# Side-chain requirements of a minibinder against a DUF3168 protein

A site rich in polar side chains and exposed backbone poses a chemical problem: a binder has to displace water from these groups and make up for the loss through hydrogen bonds and close nonpolar contact. The site examined here, on a DUF3168 domain-containing protein from Nitratidesulfovibrio, spanned a helix, neighbouring strands and proline-containing loops. All structures and effects described are model predictions, and none was tested by experiment.

Target sequence: MSGVDFEQVMQAALAADAGVAGIVSRRIFPLSAPKGAPLPFITYQRVSGAPEAVLDGDAPCERISIQIDAWAKTYAEAKRLAKAVRGVMTGAEFAAELDEDRDLSDEEARVCRVSMDFIVWA

Starting 94-residue minibinder: SDKLAEVFEEFIKGKSPAQRAFYENQYLNMQDMFEAILEKGDEEAAADYREMLLEQLKEFPSMQEFYEFLKENGEDPEDLLEELAEKAKAKAAQ

Here is the predicted structure of the unmutated complex.
């Protein structure tokens, strides 16, 4: 029985959301974006050092920690994208908890980034 | 190529809607990057893209599944990326 990877479901939901897709089109990349990929875009990665699931109560639950970065040419644009991403992640499908966010500038790449750490219980 | 597209369509046959959306996004983004690299003859970008894709294949089991299917059906990603680098080099020499 092949299981559906959480990242696959998450990416599909982000890509289907009109707010997100209207900003990045299909530019949603696992881990990193290709060099030269046009801004804005999203990258994501599972933030885990171990493949352990956390059981909660009588039913198995997996605690998934995932980092989603909103990349854009300007700070305002990165914040708008981050807001759209947060809307999808904290909505009814995932009910994610935003654990931390950071507004970053990558001076070497001359881009603006909002990095968000989400906790999802699946 | 027509062969790659046929192999890809066979790969996603029977996948769930979420899986199909995920793989279609990866496939189309790859095509966009190939086109951009070839248009510019950008040898450095070709090498960087190869490195990135190989890293993704190592880190994501679902990408490994796609990779192995491509190999089994005669569309080995290593060969495709090597061909991209050769074409980018040829374009840069013009």
């Amino acid at each position: 029985m092949s299981g559906v990877d959480f990242e696959q479901v998450m990416q599909a939901a982000l890509a289907a959301d009109a707010g997100v897709a209207g900003i990045v089109s299909r530019r949603i990349f696992p881990l990193s974006a290709p060099k030269g990929a046009p801004l804005p875009f999203i990258t994501y990665q599972r933030v885990s050092g171990a493949p352990e699931a956390v059981l909660d109560g009588d039913a198995p639950c997996e605690r998934i920690s995932i980092q989603i970065d909103a990349w854009a040419k300007t700070y305002a644009e990165a914040k708008r994208l981050a807001k759209a991403v947060r809307g999808v992640m904290t909505g009814a499908e995932f009910a994610a908890e935003l654990d931390e966010d950071r507004d970053l500038s990558d001076e070497e790449a001359r881009v603006c980034r909002v990095s968000m750490d989400f906790i999802v219980w699946a | 190529s027509d062969k790659l597209a046929e192999v890809f369509e066979e790969f996603i046959k029977g996948k769930s809607p979420a899986q199909r959306a995920f793989y279609e996004n990866q496939y189309l983004n790859m095509q966009d990057m190939f086109e951009a690299i070839l248009e510019k003859g950008d040898e450095e970008a070709a090498a960087d893209y190869r490195e990135m894709l190989l890293e993704q294949l190592k880190e994501f089991p679902s990408m490994q599944e796609f990779y192995e299917f491509l190999k089994e059906n005669g569309e080995d990603p290593e060969d495709l990326l090597e061909e991209l680098a050769e074409k980018a080099k040829a374009k840069a020499a013009q």

Each mutant was made from the running best binder and compared with it.

## Central contacts of binder helices 2 and 3

The first swap, Gln26→Pro, replaced a helix 2 residue that hydrogen-bonded to target Gln11. The modelled interaction got weaker, and the mutant could not be placed on the target reliably. Proline lacks a backbone NH and probably disturbed the helix.

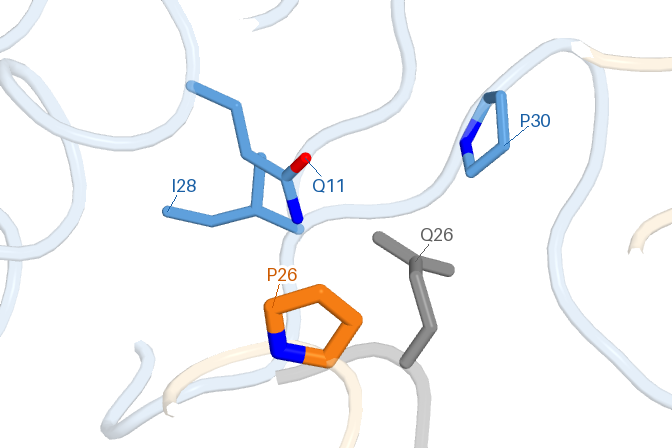
Gln26→Pro near target Gln11, Ile28 and Pro30, with the old side chain in gray, the new one in orange and target residues in blue. Throughout, dashed lines are the polar contacts of just the one model drawn; some don't hold up in repeat predictions, and the text doesn't count them.

In helix 3, Met52→Tyr changed a side chain that rested against Pro34 in a target loop. This was predicted to be advantageous, and the mutant became the running best. Tyrosine covered target Ser32, Ala33 and Pro34 and hydrogen-bonded to the Ser32 backbone. A flat ring bearing a hydroxyl plausibly suited a loop offering both nonpolar surface and exposed peptide groups.

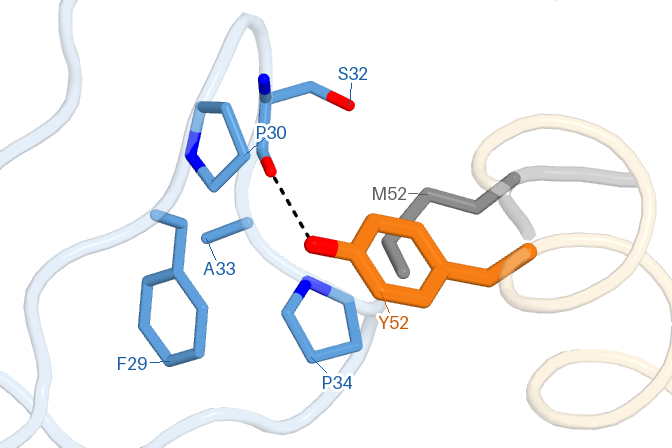
Met52→Tyr beside target Ser32, Ala33 and Pro34.

The next mutant combined Tyr23→Phe in helix 2 with Phe60→Ser in the loop after helix 3. Tyr23 had only grazed target Gln8, while Phe60 lay against target Pro30 and Leu31. The modelled interaction got stronger, and both swaps were carried forward. Phe23 still only brushed Gln8, and Ser60 made no lasting contact. Binder Met33 reached target Ala37 and Pro38, and the backbone of binder Ser62 bonded to Gln8, although binder Asn25 and Gln26 lost hydrogen bonds. The binder may have settled differently, but neither swap could be credited alone.

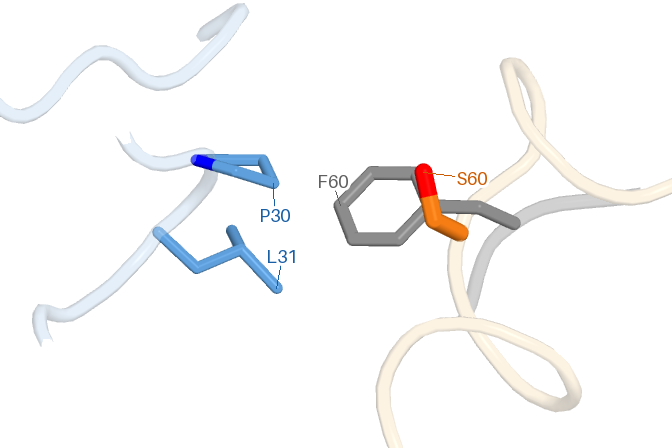
Phe60→Ser near target Pro30 and Leu31.

## The target helix and the Pro34 loop

Phe22→Trp enlarged a helix 2 ring that sat against Gln8 and Gln11 of the target helix. The swap was predicted to be severely damaging. Tryptophan kept both contacts and even added a hydrogen bond to Gln11, so the contacts did not explain the result. The larger ring may have fitted poorly.

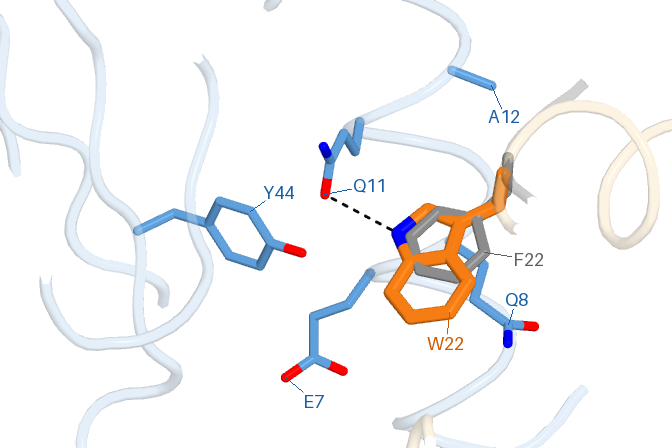
Phe22→Trp beside target Gln8 and Gln11.

Phe22→Ile and Tyr52→Thr together replaced the ring on target Gln8 and Gln11 and the ring on the Ser32–Pro34 loop. The modelled interaction became much weaker, with no trustworthy binding arrangement. Short, β-branched side chains probably covered these surfaces poorly, though the share of each swap was unresolved.

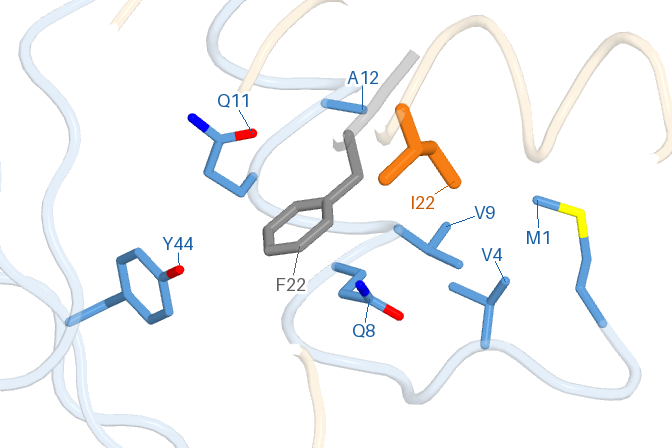
Phe22→Ile near target Gln8, Gln11 and Ala12.

Tyr49, in helix 3, also touched target Pro34, and the following mutant carried Tyr49→Lys. The prediction was that this swap was damaging. Lysine retained the Pro34 contact and bonded to the backbone of target Lys35. A few contacts appeared along the target helix, while binder Met33 lost target Ala37 and Pro38. A flexible, charged chain may have been a poorer partner for proline than a ring.

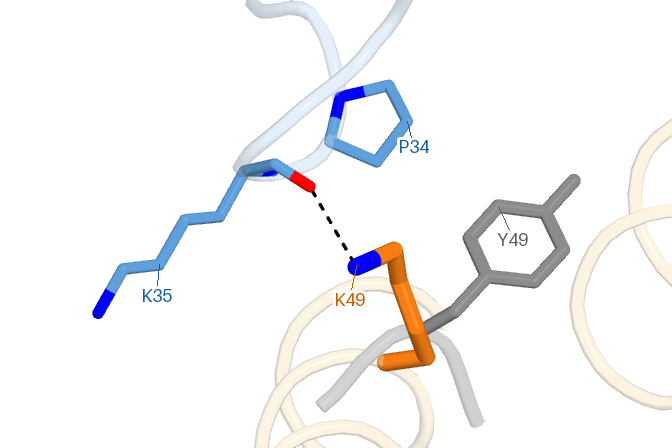
Tyr49→Lys beside target Pro34 and Lys35.

Tyr52→Asp put a carboxylate in place of the ring that contacted target Ala33 and Pro34 and bonded to the Ser32 backbone. A far weaker modelled interaction resulted. Aspartate held no steady contact, and binder Gln56 lost its hydrogen bond to the backbone of target Pro30. Despite some new contacts from helix 2, the short, charged side chain apparently could not replace the ring.

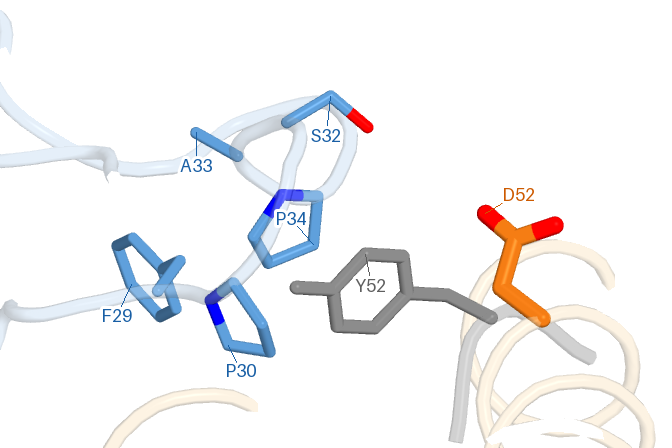
Tyr52→Asp near target Ser32, Ala33 and Pro34.

## Around target Gln8

Phe23→Leu altered a residue that had only marginal contact with target Gln8. It was predicted to be highly damaging. Leucine made no persistent target contact, and the bond between the binder Ser62 backbone and Gln8 disappeared. The ring may have helped position neighbouring parts of the binder, a role its direct contacts would not reveal.

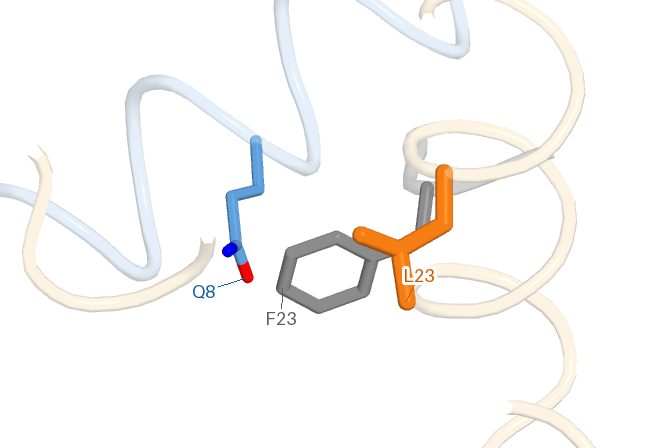
Phe23→Leu near target Gln8.

In helix 4, Ser62→Val replaced a residue that hydrogen-bonded to target Asp5 and, through its backbone, to Gln8. The modelled interaction grew stronger, making this mutant the running best. Valine gave up the Asp5 bond, kept the backbone bond and nestled against target Glu7, Gln8 and Pro30. Binder Gln19 took over bonding to Asp5, and binder Ala18 met target Val9. A compact nonpolar group probably suited the space between the proline and the carbon stems of the polar side chains.

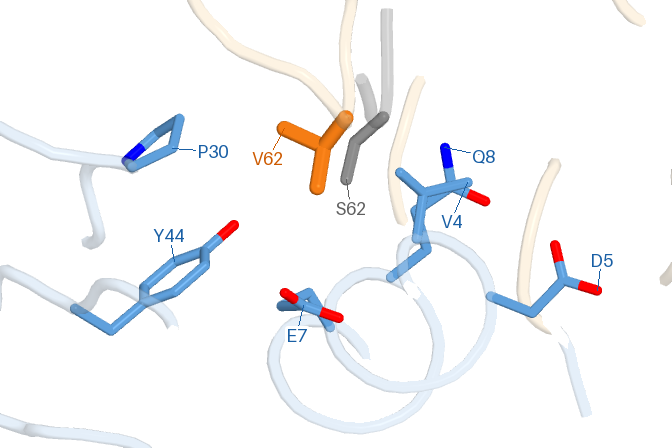
Ser62→Val among target Asp5, Glu7, Gln8 and Pro30.

Val62→Ile added one carbon to the side chain touching target Glu7, Gln8 and Pro30. This swap was predicted to be damaging. Isoleucine reached target Val4 and kept the backbone bond, but it no longer lay against Gln8, and binder Gln19 lost its bond to Asp5. The space seemed to have little room for extra bulk.

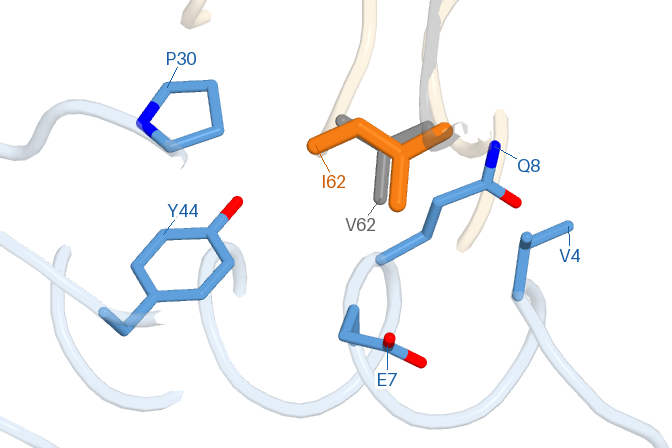
Val62→Ile among target Val4, Glu7, Gln8 and Pro30.

## The target segment from Arg26 to Leu31

Asn29→Gln lengthened a helix 2 amide that touched target Arg26 and hydrogen-bonded to its backbone. With this swap the modelled interaction got stronger, and it joined the running best. Glutamine bonded to the backbones of both Arg26 and Ile28 and lay against target Phe29. The additional methylene likely brought the amide within reach of the strand, outweighing the bonds that binder Gln19 and Gln26 lost to target Asp5 and Gln11.

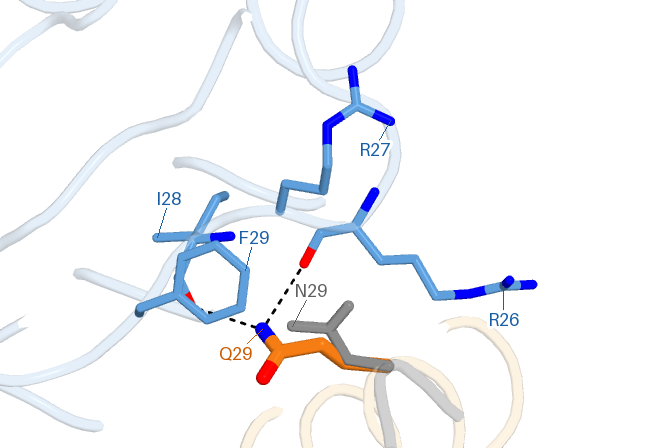
Asn29→Gln beside target Arg26, Ile28 and Phe29.

Glu59→Ile changed a helix 3 residue that scarcely reached target Leu31. The swap was predicted to be tolerated, with essentially no change, and was not retained. Isoleucine did contact Leu31, but this probably peripheral patch seemed to offer little benefit.

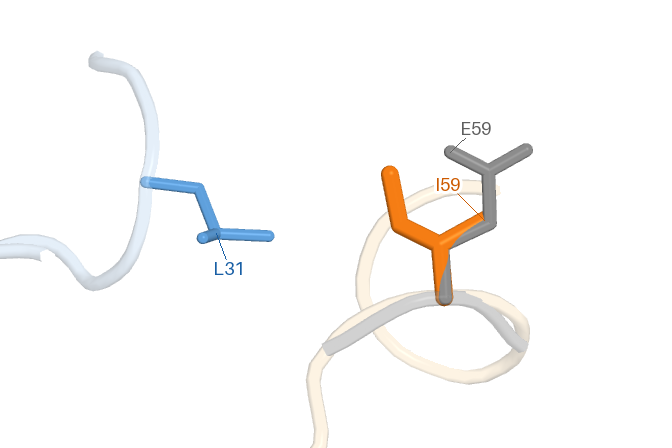
Glu59→Ile near target Leu31.

## The helix face and the loop surface

Phe22→Lys introduced a charge where the ring had lain across target Gln8 and Gln11. The modelled interaction weakened sharply, and no dependable placement of the binder emerged. A flexible cation presumably could not reproduce the flat surface of phenylalanine.

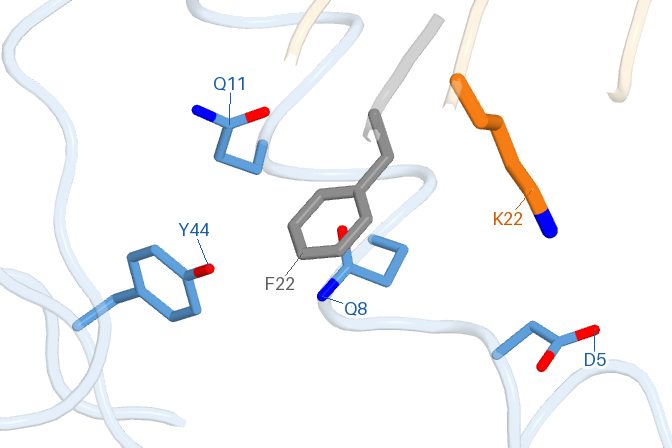
Phe22→Lys near target Gln8 and Gln11.

Tyr52→Leu substituted an aliphatic side chain for the ring that spanned target Ser32 to Pro34 and bonded to the Ser32 backbone. It was predicted to be very damaging. Leucine touched only Pro34, as the original methionine had. Nonpolar character alone appeared insufficient without the reach and hydroxyl of tyrosine.

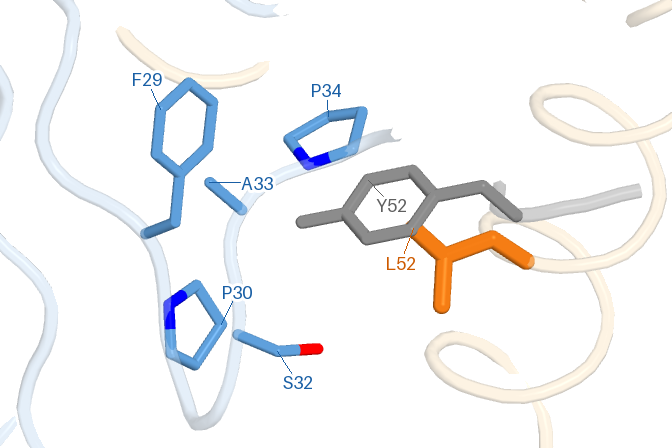
Tyr52→Leu beside target Ser32, Ala33 and Pro34.

Another mutant paired Met33→Phe, in helix 2, with Val62→His. Met33 had contacted target Pro34 and Pro38, and Val62 had contacted target Glu7, Gln8 and Pro30. Together the swaps made the modelled interaction far weaker. Phe33 spread further, onto target Arg27, Phe29 and Ala37, whereas His62 kept only Glu7 and the backbone bond to Gln8. Binder Tyr52 and Gln56 each lost a contact with target Ser32. Either ring might have pushed the binder out of position.

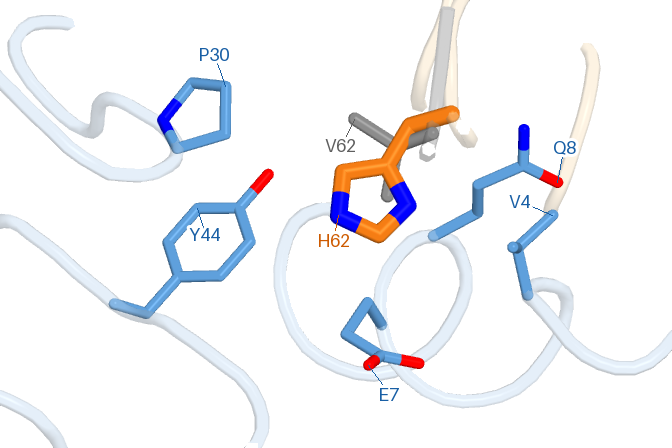
Val62→His near target Glu7, Gln8 and Pro30.

Phe22→Leu kept a nonpolar side chain at the position facing target Gln8 and Gln11. The swap was predicted to be strongly damaging. Leucine touched both glutamines, but binder Gln19, Gln56 and Val62 lost contacts with target Gln8, Ser32 and Pro30, respectively. Together with the tryptophan and lysine mutants, this suggested that the size and shape of phenylalanine helped seat the whole binder.

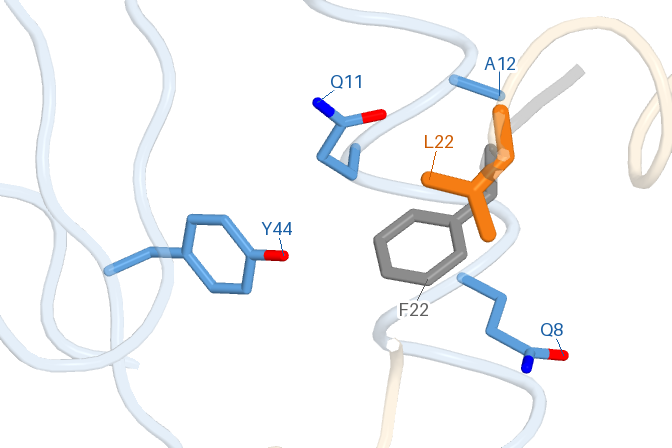
Phe22→Leu beside target Gln8 and Gln11.

Tyr52→Asp was also made in the running best that now held Val62 and Gln29, again replacing the ring along target Ser32 to Pro34. The modelled interaction got weaker, though less dramatically than before. Aspartate bonded to the backbone of target Lys35, but binder Asp48 lost its salt bridge to that lysine, binder Met33 left Pro34, and binder Gln56 lost its bond to Pro30. One new hydrogen bond apparently could not make up for uncovering the loop.

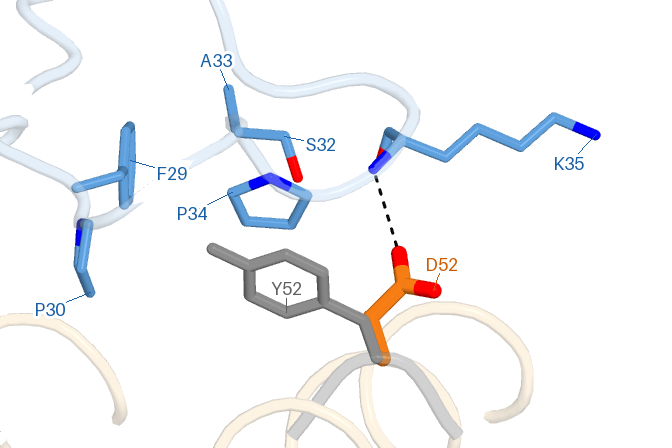
Tyr52→Asp near target Ser32, Pro34 and Lys35.

## The final complex

The overall best design carried Tyr23→Phe, Asn29→Gln, Met52→Tyr, Phe60→Ser and Ser62→Val. Its modelled interaction was much stronger than that of the starting design, and its interface was predicted with confidence.

Final sequence: SDKLAEVFEEFIKGKSPAQRAFFENQYLQMQDMFEAILEKGDEEAAADYREYLLEQLKESPVMQEFYEFLKENGEDPEDLLEELAEKAKAKAAQ

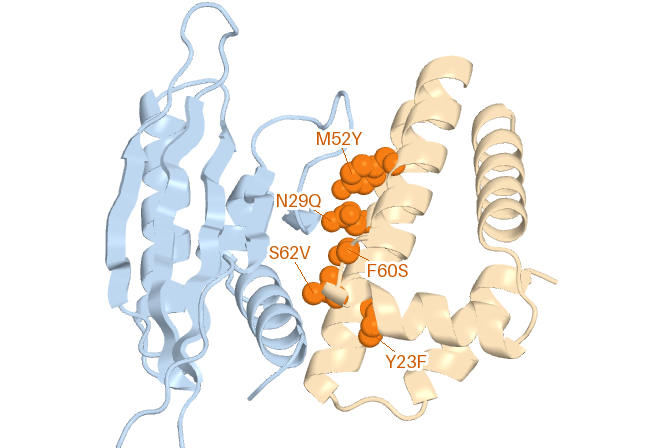
The final complex, with the target in pale blue, the binder in pale orange and side chains that differ from the start as orange spheres.

## What the site required

On the target helix, the predictions favored phenylalanine at binder position 22, across Gln8 and Gln11, supported by a ring at 23. At binder position 62 they favored compact, nonpolar valine against target Glu7, Gln8 and Pro30. Along the target loop they favored tyrosine at 52, covering Ser32 to Pro34 and bonding to the backbone, with tyrosine at 49 beside it. Glutamine at 29 suited the backbone of target Arg26 and Ile28. Binder Gln56 supplied further backbone bonds, and binder Asp32 and Asp48 formed salt bridges with target Arg26 and Lys35, although these three binder positions were never varied.

The predictions argued against proline within helix 2, against tryptophan, leucine or lysine at 22, against replacing the rings at 23, 49 and 52 with aliphatic or charged side chains, and against enlarging Val62. Added contacts did not reliably help, and the favored side chains appeared to be those that fitted their own patch while leaving the rest of the binder well seated.